# A nanobody against a Bacillus cereus group DUF4926 protein

Target, a DUF4926 domain-containing protein (possibly one domain of it): MFKIGDMVKVVRENQSGEIGEHNIDEGTIGKIVNVFVDEEFADGVCVTNFEVTFDEEPDNIYFEAGALILAE

Starting nanobody: QVQLVESGGGLVQAGGSLRLSCAASGRDFSKYTVGWFRQAQGKEREFVATIRGNGGVTYYTNSVKGRFTISRDDATNTVYLQMNSLKPEDTAIYYCAAVRYGGNFFGTSERIYSYWGQGTQVTVSS

Predicted starting complex, target first:
Amino acid sequence: MFKIGDMVKVVRENQSGEIGEHNIDEGTIGKIVNVFVDEEFADGVCVTNFEVTFDEEPDNIYFEAGALILAE
Amino acid sequence: QVQLVESGGGLVQAGGSLRLSCAASGRDFSKYTVGWFRQAQGKEREFVATIRGNGGVTYYTNSVKGRFTISRDDATNTVYLQMNSLKPEDTAIYYCAAVRYGGNFFGTSERIYSYWGQGTQVTVSS
Repeated sequence: MFKIGDMVKVVRENQSGEIGEHNIDEGTIGKIVNVFVDEEFADGVCVTNFEVTFDEEPDNIYFEAGALILAE
Repeated sequence: QVQLVESGGGLVQAGGSLRLSCAASGRDFSKYTVGWFRQAQGKEREFVATIRGNGGVTYYTNSVKGRFTISRDDATNTVYLQMNSLKPEDTAIYYCAAVRYGGNFFGTSERIYSYWGQGTQVTVSS
């Protein structure tokens, strides 16, 4: 389970287009700065959202666990 | 800085149509998930529709499916909400919002959204 302060690497963004072209390149390392659980509205599925900051990005990016791994 | 400005709200009779616009400035909007949310007087703000920033996967709340269409024009940095067959229950302030979202779902939680417009009033008379 990831937690605030973990260094993580992007391994896959959610696909509705080509993997790796949506927000930030796979392999980019960032830091988790917030974690919260919310229901995806129409499906009733609980989603843990990870807010990740990246050094040269002005905006944090939100991911689920499946898009991230711990960085070494 | 991303700034969002809604327009196109107004007064319309039931059964009518309106098209809302959400114009973004400050950066290329193409990577952003954009959502429309609405708040009727005395109620909590609720999700209406989202469009993903990566070729436009869309999602709608059940009460607007088949009547509303969200679309985006990345060349003009603008997202639209076409609202057809309007009902008095659609009366609300409509807000657009944007987020860099890499998640696998539709981005329906307002809590992830980083940028918000000021809102535009839609009033549907019976």

The site centred on the target strand containing Tyr62, with Phe36, Phe41 and Val47 among many nearby acidic residues. The binder's CDR3 loop made most of the contacts, including backbone hydrogen bonds from residues 100, 102 and 103 to target Tyr62. Numbering is sequential along each chain, not an antibody scheme.

All structures and binding effects here were computed, not observed. Each candidate was built from and compared with the reference, the best design so far, and its changes were kept only if it became the new reference. Changes always refer to binder residues.

## CDR3 and its neighbouring loops

Candidate 1 combined Lys31→Tyr, Phe105→Thr and Ile112→Val, and predicted affinity decreased. Tyr31 kept the lysine's contact with target Asn23. In CDR3, Phe105 had rested against target Glu40, Val47 and Glu64, whereas threonine reached only Phe41. Val112 kept target Tyr62 but exchanged Phe36 and Asn49 for Glu39 and Phe41. The pose moved, perhaps because the smaller side chains filled this surface less well.

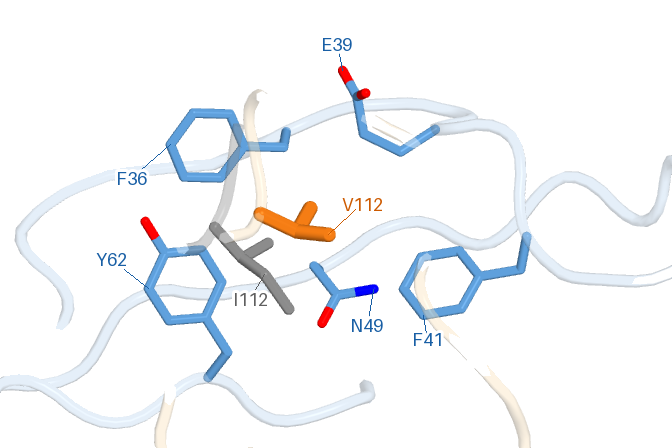
Ile112→Val near target Phe36, Phe41 and Tyr62, with the old side chain gray, the new one orange and target residues blue. These views use one predicted model apiece and draw its polar contacts as dashes; the text goes by what most predictions agree on, which may be fewer bonds.

Candidate 2, with Asn54→Gly, Arg100→Asp and Asn104→Phe, was expected to be a much weaker binder. No reliable pose emerged. Asn54 had touched target His22, Asn104 had touched Asn14, and Arg100 had hydrogen-bonded to Asn23 and formed a salt bridge with Glu57. Placing aspartate beside that glutamate was a plausible cause, though it was not tested alone.

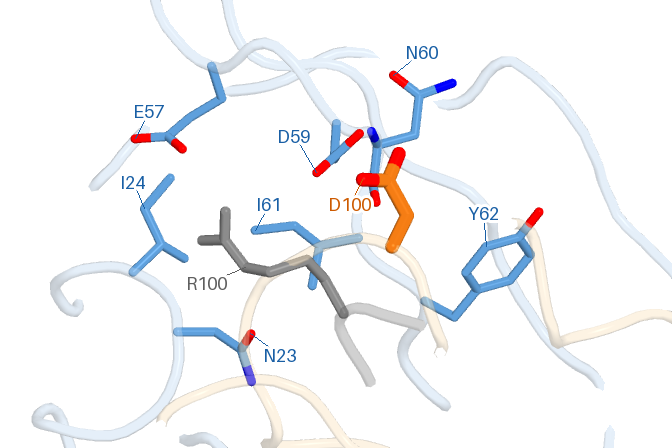
Arg100→Asp, overlaid on the reference pose, near target Asn23, Glu57 and Asp59.

Candidate 3 carried Phe105→Val alone, which decreased predicted affinity. Valine still touched target Val47, added Phe41 and Val45, and bonded through its backbone to Glu64. However, the pose shifted, and binder residues 105, 106 and 108 lost contacts with target Glu40. Hydrophobicity alone seemed insufficient here; the phenyl ring's shape may have helped seat the loop.

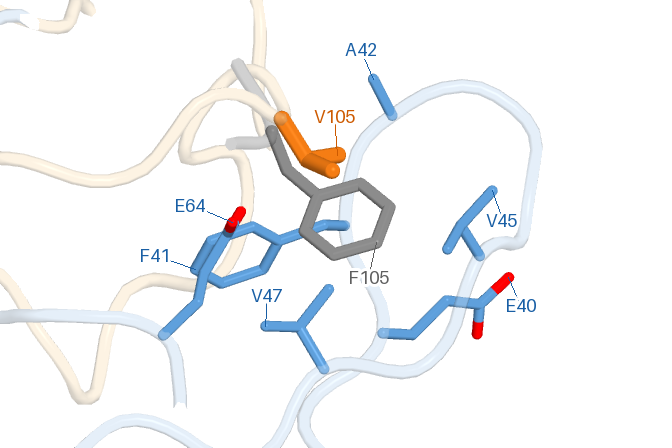
Phe105→Val among target Glu40, Phe41, Val45, Val47 and Glu64.

With Tyr32→Ser and Asn104→Asp, candidate 4 showed a large decrease in predicted affinity. Its placement was uncertain. Tyr32 in CDR1 had hydrogen-bonded to target Asp59, a distance serine might not span. Asp104 also brought negative charge to a residue whose backbone had bonded to target Glu64. Either could have contributed.

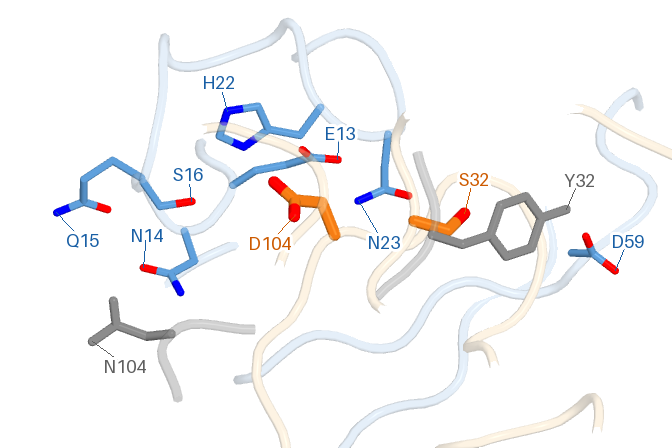
Asn104→Asp and Tyr32→Ser, overlaid on the reference pose, near target Asn14, Gln15 and Asp59.

Candidate 5 introduced Phe105→Tyr, Ser109→Arg and Arg111→Tyr and was expected to bind more weakly. Tyr105 kept target Val47 and Glu64 but traded Glu40 for Val45. The salt bridge to target Asp38 passed from position 111 to Arg109, while Tyr111 stayed against Phe36 and bonded to Asn49. Binder Ile112 lost both of those target residues, suggesting that the new contacts came at a neighbour's expense.

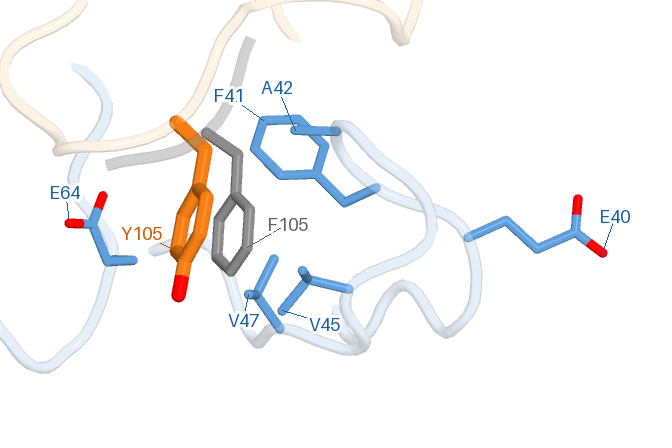
Phe105→Tyr beside target Glu40, Val45, Val47 and Glu64.

For candidate 6, Tyr32→Lys, Tyr101→Gly and Ser109→Val, predicted affinity decreased sharply. The complex could not be modelled with confidence. Tyr101 had lain against target Tyr62 and hydrogen-bonded to Glu64, and glycine could offer neither ring nor hydroxyl. The other changes removed the hydroxyls that had bonded to target Asp59 and Asp38, so no single loss could be blamed.

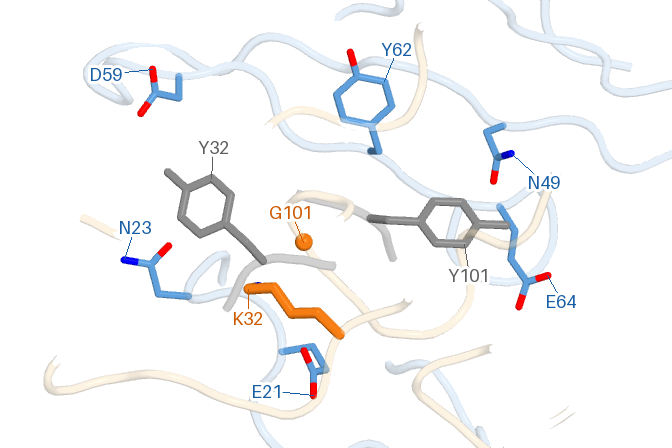
Tyr101→Gly and Tyr32→Lys near target Asp59, Tyr62 and Glu64.

## Along the target's Tyr62 strand

Candidate 7 paired Lys31→Asn with Gly102→Ala, and a weaker binder was predicted. Asn31 left target Asn23 for Glu21. Ala102 preserved the backbone bond to target Tyr62 and added contacts with His22 and Phe63, so there appeared to be room for a side chain. Further along CDR3, however, contacts with target Glu40 disappeared, which may have outweighed the gain.

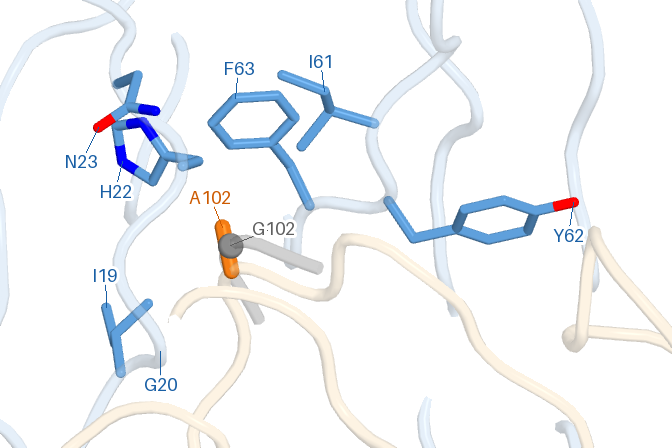
Gly102→Ala near target His22, Tyr62 and Phe63.

Gly102→Ala, Gly103→Asp and Phe105→Trp together, in candidate 8, greatly decreased predicted affinity. Alanine again touched target Phe63, and tryptophan met Phe41 and Glu64 but not Val47. Asp103 lost the glycine's backbone bond to target Tyr62 and sat close to Glu64, while binder Tyr101 and Asn104 lost their bonds to that glutamate. Repulsion between the carboxylates was a likely contributor.

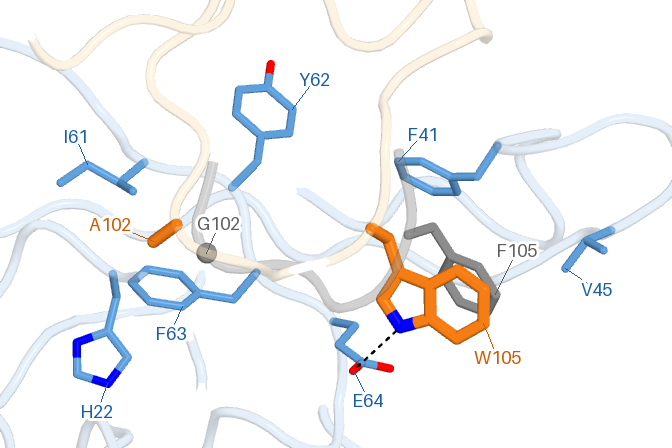
Gly102→Ala and Phe105→Trp near target Phe41, Phe63 and Glu64.

Candidate 9 carried Arg27→Lys and Gly102→Ile, and predicted affinity increased. Arg27 had only grazed target Pro58, and lysine made no lasting contact. Where glycine had offered only a backbone bond to target Tyr62, isoleucine bonded to both Tyr62 and Glu64 and fitted against Arg12, Asn14, Asn23 and Phe63. Filling this space was the likelier source of the gain, although the changes were not separated. Both entered the new reference.

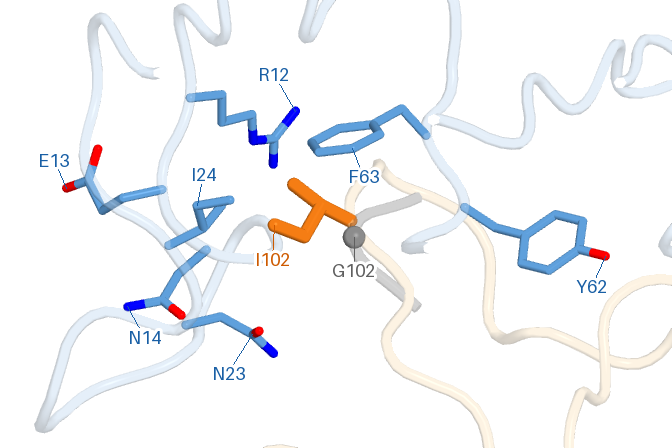
Gly102→Ile among target Arg12, Asn14, Asn23 and Phe63.

Candidate 10 made the single change Tyr101→Phe and was expected to be a weaker binder. The ring remained against target Tyr62 and Glu64, but the hydrogen bonds to Asn49 and Glu64 vanished, along with the Gln15 contact. Since only a hydroxyl had been removed, this position appeared to need a polar tip on its ring.

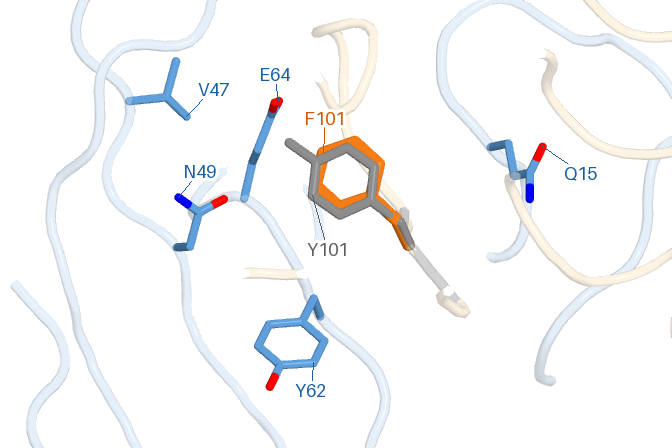
Tyr101→Phe near target Gln15, Asn49, Tyr62 and Glu64.

In candidate 11, Tyr32→Glu, Gly103→Ser and Ile112→Asp produced a steep decrease in predicted affinity. No dependable pose was found. Glu32 put an acid where tyrosine had bonded to target Asp59, and Asp112 put another where isoleucine had covered Phe36 and Tyr62. Both looked chemically mismatched, obscuring any effect of serine at 103, where the backbone had bonded to target Gln15.

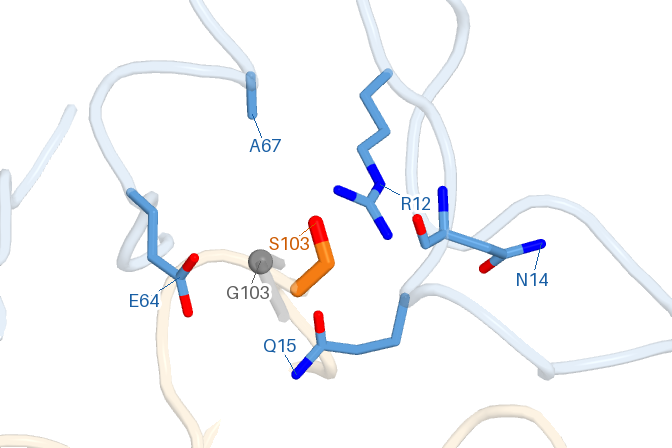
Gly103→Ser, overlaid on the reference pose, near target Asn14, Gln15 and Glu64.

A much weaker binder was expected from candidate 12, Arg100→Asn with Ile102→Val. Both residues kept their backbone pairing with the target strand. Asn100 still bonded to target Asn23 but lost the salt bridges to Glu57 and Asp59, and Val102 no longer reached Arg12 or Asn14. Backbone pairing apparently could not make up for the lost charge and bulk.

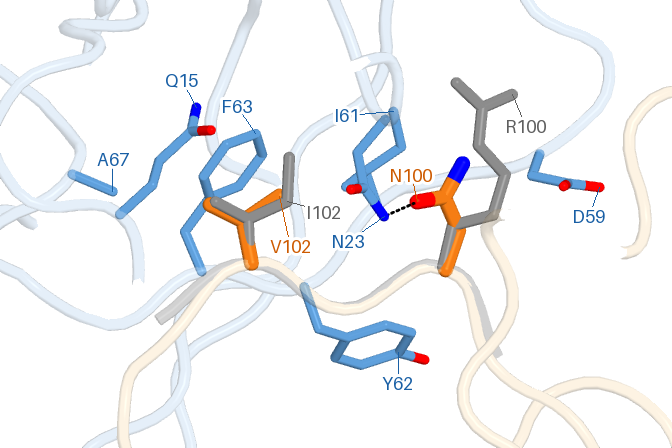
Ile102→Val and Arg100→Asn near target Asn23, Asp59, Tyr62 and Phe63.

## Around target Phe36 to Phe41

Candidate 13 combined Arg111→Tyr and Ser114→Asp, and predicted affinity decreased greatly. The model gave no trustworthy placement. Arg111 had touched target Phe36, bonded to the Val37 backbone and paired with Asp38, while Ser114 had merely brushed Asn60 and Tyr62. Removing a positive charge and adding a negative one probably suited this acidic target poorly.

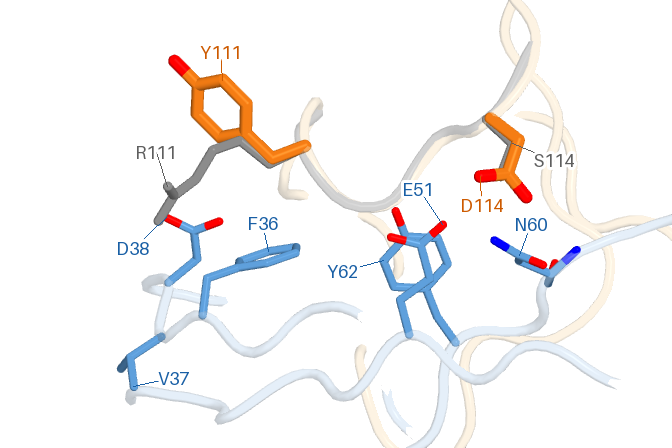
Arg111→Tyr and Ser114→Asp, overlaid on the reference pose, near target Phe36, Asp38 and Asn60.

Candidate 14, bearing Tyr59→Arg, Ile102→Leu and Tyr115→Arg, was expected to bind far more weakly. Its pose was unresolved. Tyr59 in CDR2 had rested on target Phe41, and Tyr115 had bonded to Asp59. Leucine branches differently from isoleucine and may have fitted less well beside target Phe63. Whatever the cause, added positive charge did not rescue the combination.

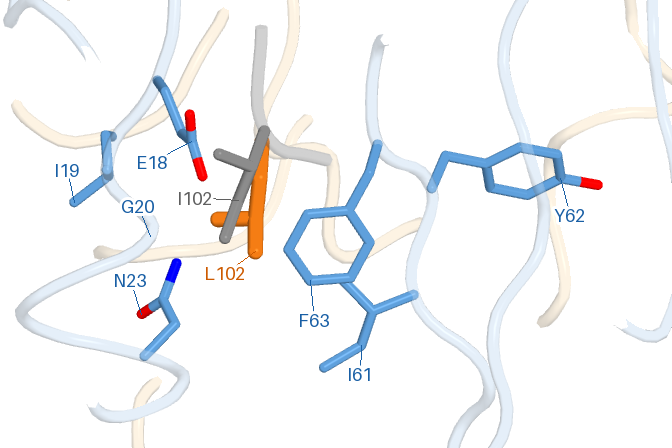
Ile102→Leu near target Asn23, Ile61, Tyr62 and Phe63.

Gly107→Arg and Thr108→Lys gave candidate 15 a large decrease in predicted affinity. Again the binder had no convincing position. Both original residues had hydrogen-bonded to target Glu40, Thr108 through its hydroxyl as well as its backbone. Although the new charges complemented glutamate, such long side chains may not have fitted this close approach.

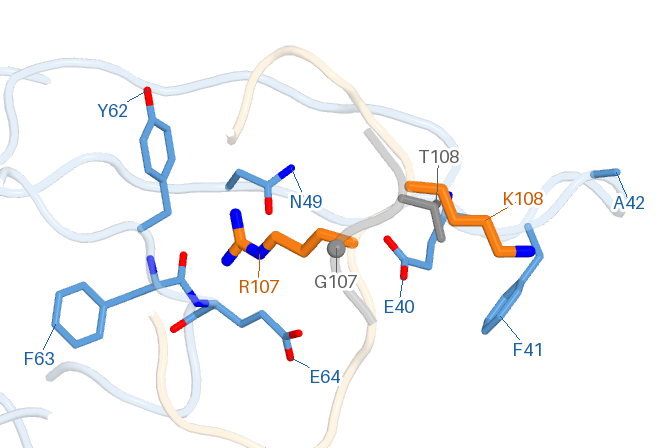
Thr108→Lys and Gly107→Arg, overlaid on the reference pose, near target Glu40, Phe41 and Ala42.

Candidate 16 brought together Phe105→Trp, Phe106→Arg and Ser109→Asn, and predicted affinity decreased markedly. Phe105 had been nestled among target Glu40, Phe41, Val45, Val47 and Glu64, but tryptophan only skimmed Asn49 and Glu64. Position 106 lost target Glu40 and Phe41, and position 109 lost Asp38. The pose shifted, and this stretch of CDR3 appeared largely disengaged.

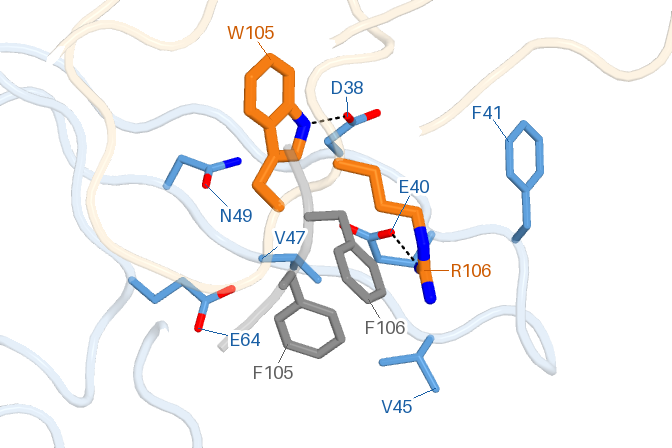
Phe105→Trp and Phe106→Arg near target Glu40, Phe41, Val47 and Glu64.

## CDR2 and the edge of CDR3

Candidate 17 altered CDR2 with Asn54→Gly, Gly56→Asp and Val57→Ser and was expected to be a stronger binder. Position 54 gave up its contacts with target Glu18 and Glu21, and positions 56 and 57 had no steady target partner before or after. Binder Lys31 gained a bond to the target Asn23 backbone, but other contacts were lost, so the contacts did not explain the gain. All three changes passed into the reference.

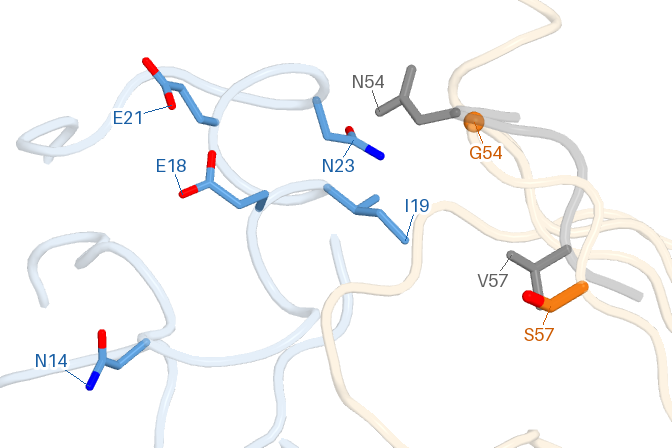
Asn54→Gly and Val57→Ser near target Glu18, Glu21 and Asn23.

For candidate 18, Gly53→Met with Ser109→Arg, predicted affinity decreased substantially. Neither residue at 53 held a target contact. Arg109 replaced serine's hydrogen bond to target Glu39 with a salt bridge, while binder Lys31 lost its bond to the target Asn23 backbone and binder Phe105 lost target Val45. Methionine may have disturbed CDR2, but as in candidate 5, a salt bridge from 109 was not enough.

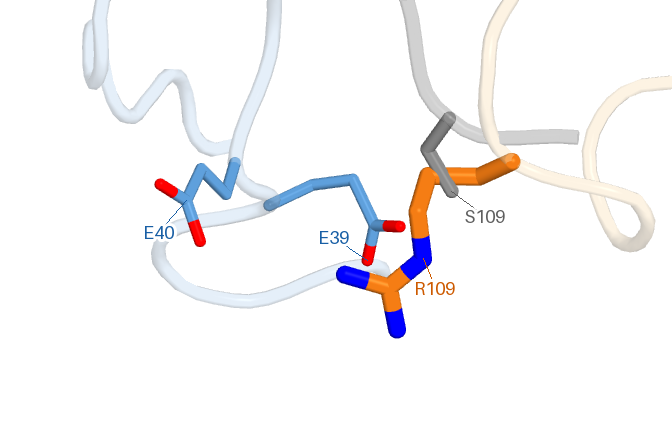
Ser109→Arg beside target Glu39 and Glu40.

Candidate 19 carried only Gly107→Pro, and predicted affinity increased. Like glycine, proline made just glancing contact with target Phe41. Its neighbours gained instead: binder Thr108 bonded to the target Ala42 backbone, and binder Ser109 settled against target Phe41. Proline restricts the backbone and may have held the loop in a favourable shape. This candidate became the reference.

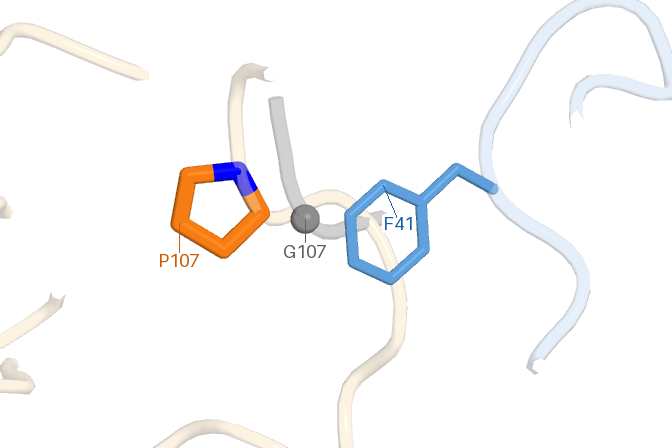
Gly107→Pro beside target Phe41.

## What the target wants

Candidate 19 was the best design overall, with a confidently modelled interface and much higher predicted affinity than the start. It carried Arg27→Lys, Asn54→Gly, Gly56→Asp, Val57→Ser, Gly102→Ile and Gly107→Pro.

Final nanobody: QVQLVESGGGLVQAGGSLRLSCAASGKDFSKYTVGWFRQAQGKEREFVATIRGGGDSTYYTNSVKGRFTISRDDATNTVYLQMNSLKPEDTAIYYCAAVRYIGNFFPTSERIYSYWGQGTQVTVSS

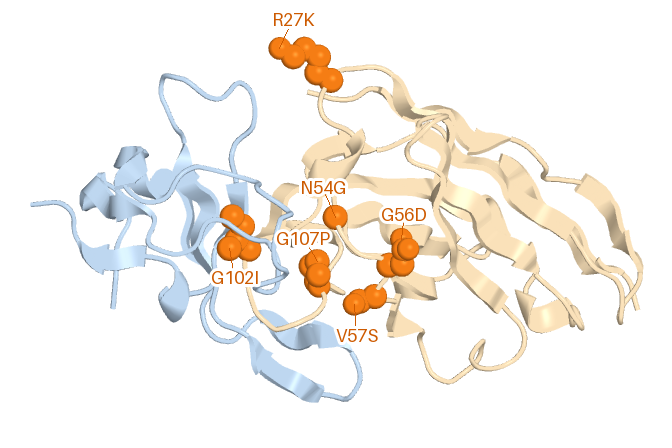
The final complex, with the target pale blue, the binder pale orange and the side chains that differ from the start as orange spheres.

The predictions favoured a CDR3 paired through its backbone with target Tyr62 and Glu64. Single changes supported tyrosine at binder position 101, with its hydroxyl bonded to target Glu64; phenylalanine at 105, over target Phe41, Val45 and Val47; and proline at 107, probably for loop shape.

Combined changes gave less certain support to isoleucine at 102 against target Phe63, arginine at 100 facing target Glu57 and Asp59, and arginine at 111 facing target Asp38 or Glu39. They also favoured keeping Ile112 on the target's aromatic patch, Tyr32 and Tyr115 at target Asp59, glycine at 103, and small hydroxyl side chains at 108 and 109.

The predictions disfavoured acids facing the target's carboxylates, smaller or bulkier replacements at 105, and combinations that put long basic side chains at 106 to 109. Despite the target's acidity, they rewarded close fit and loop shape more than added positive charge.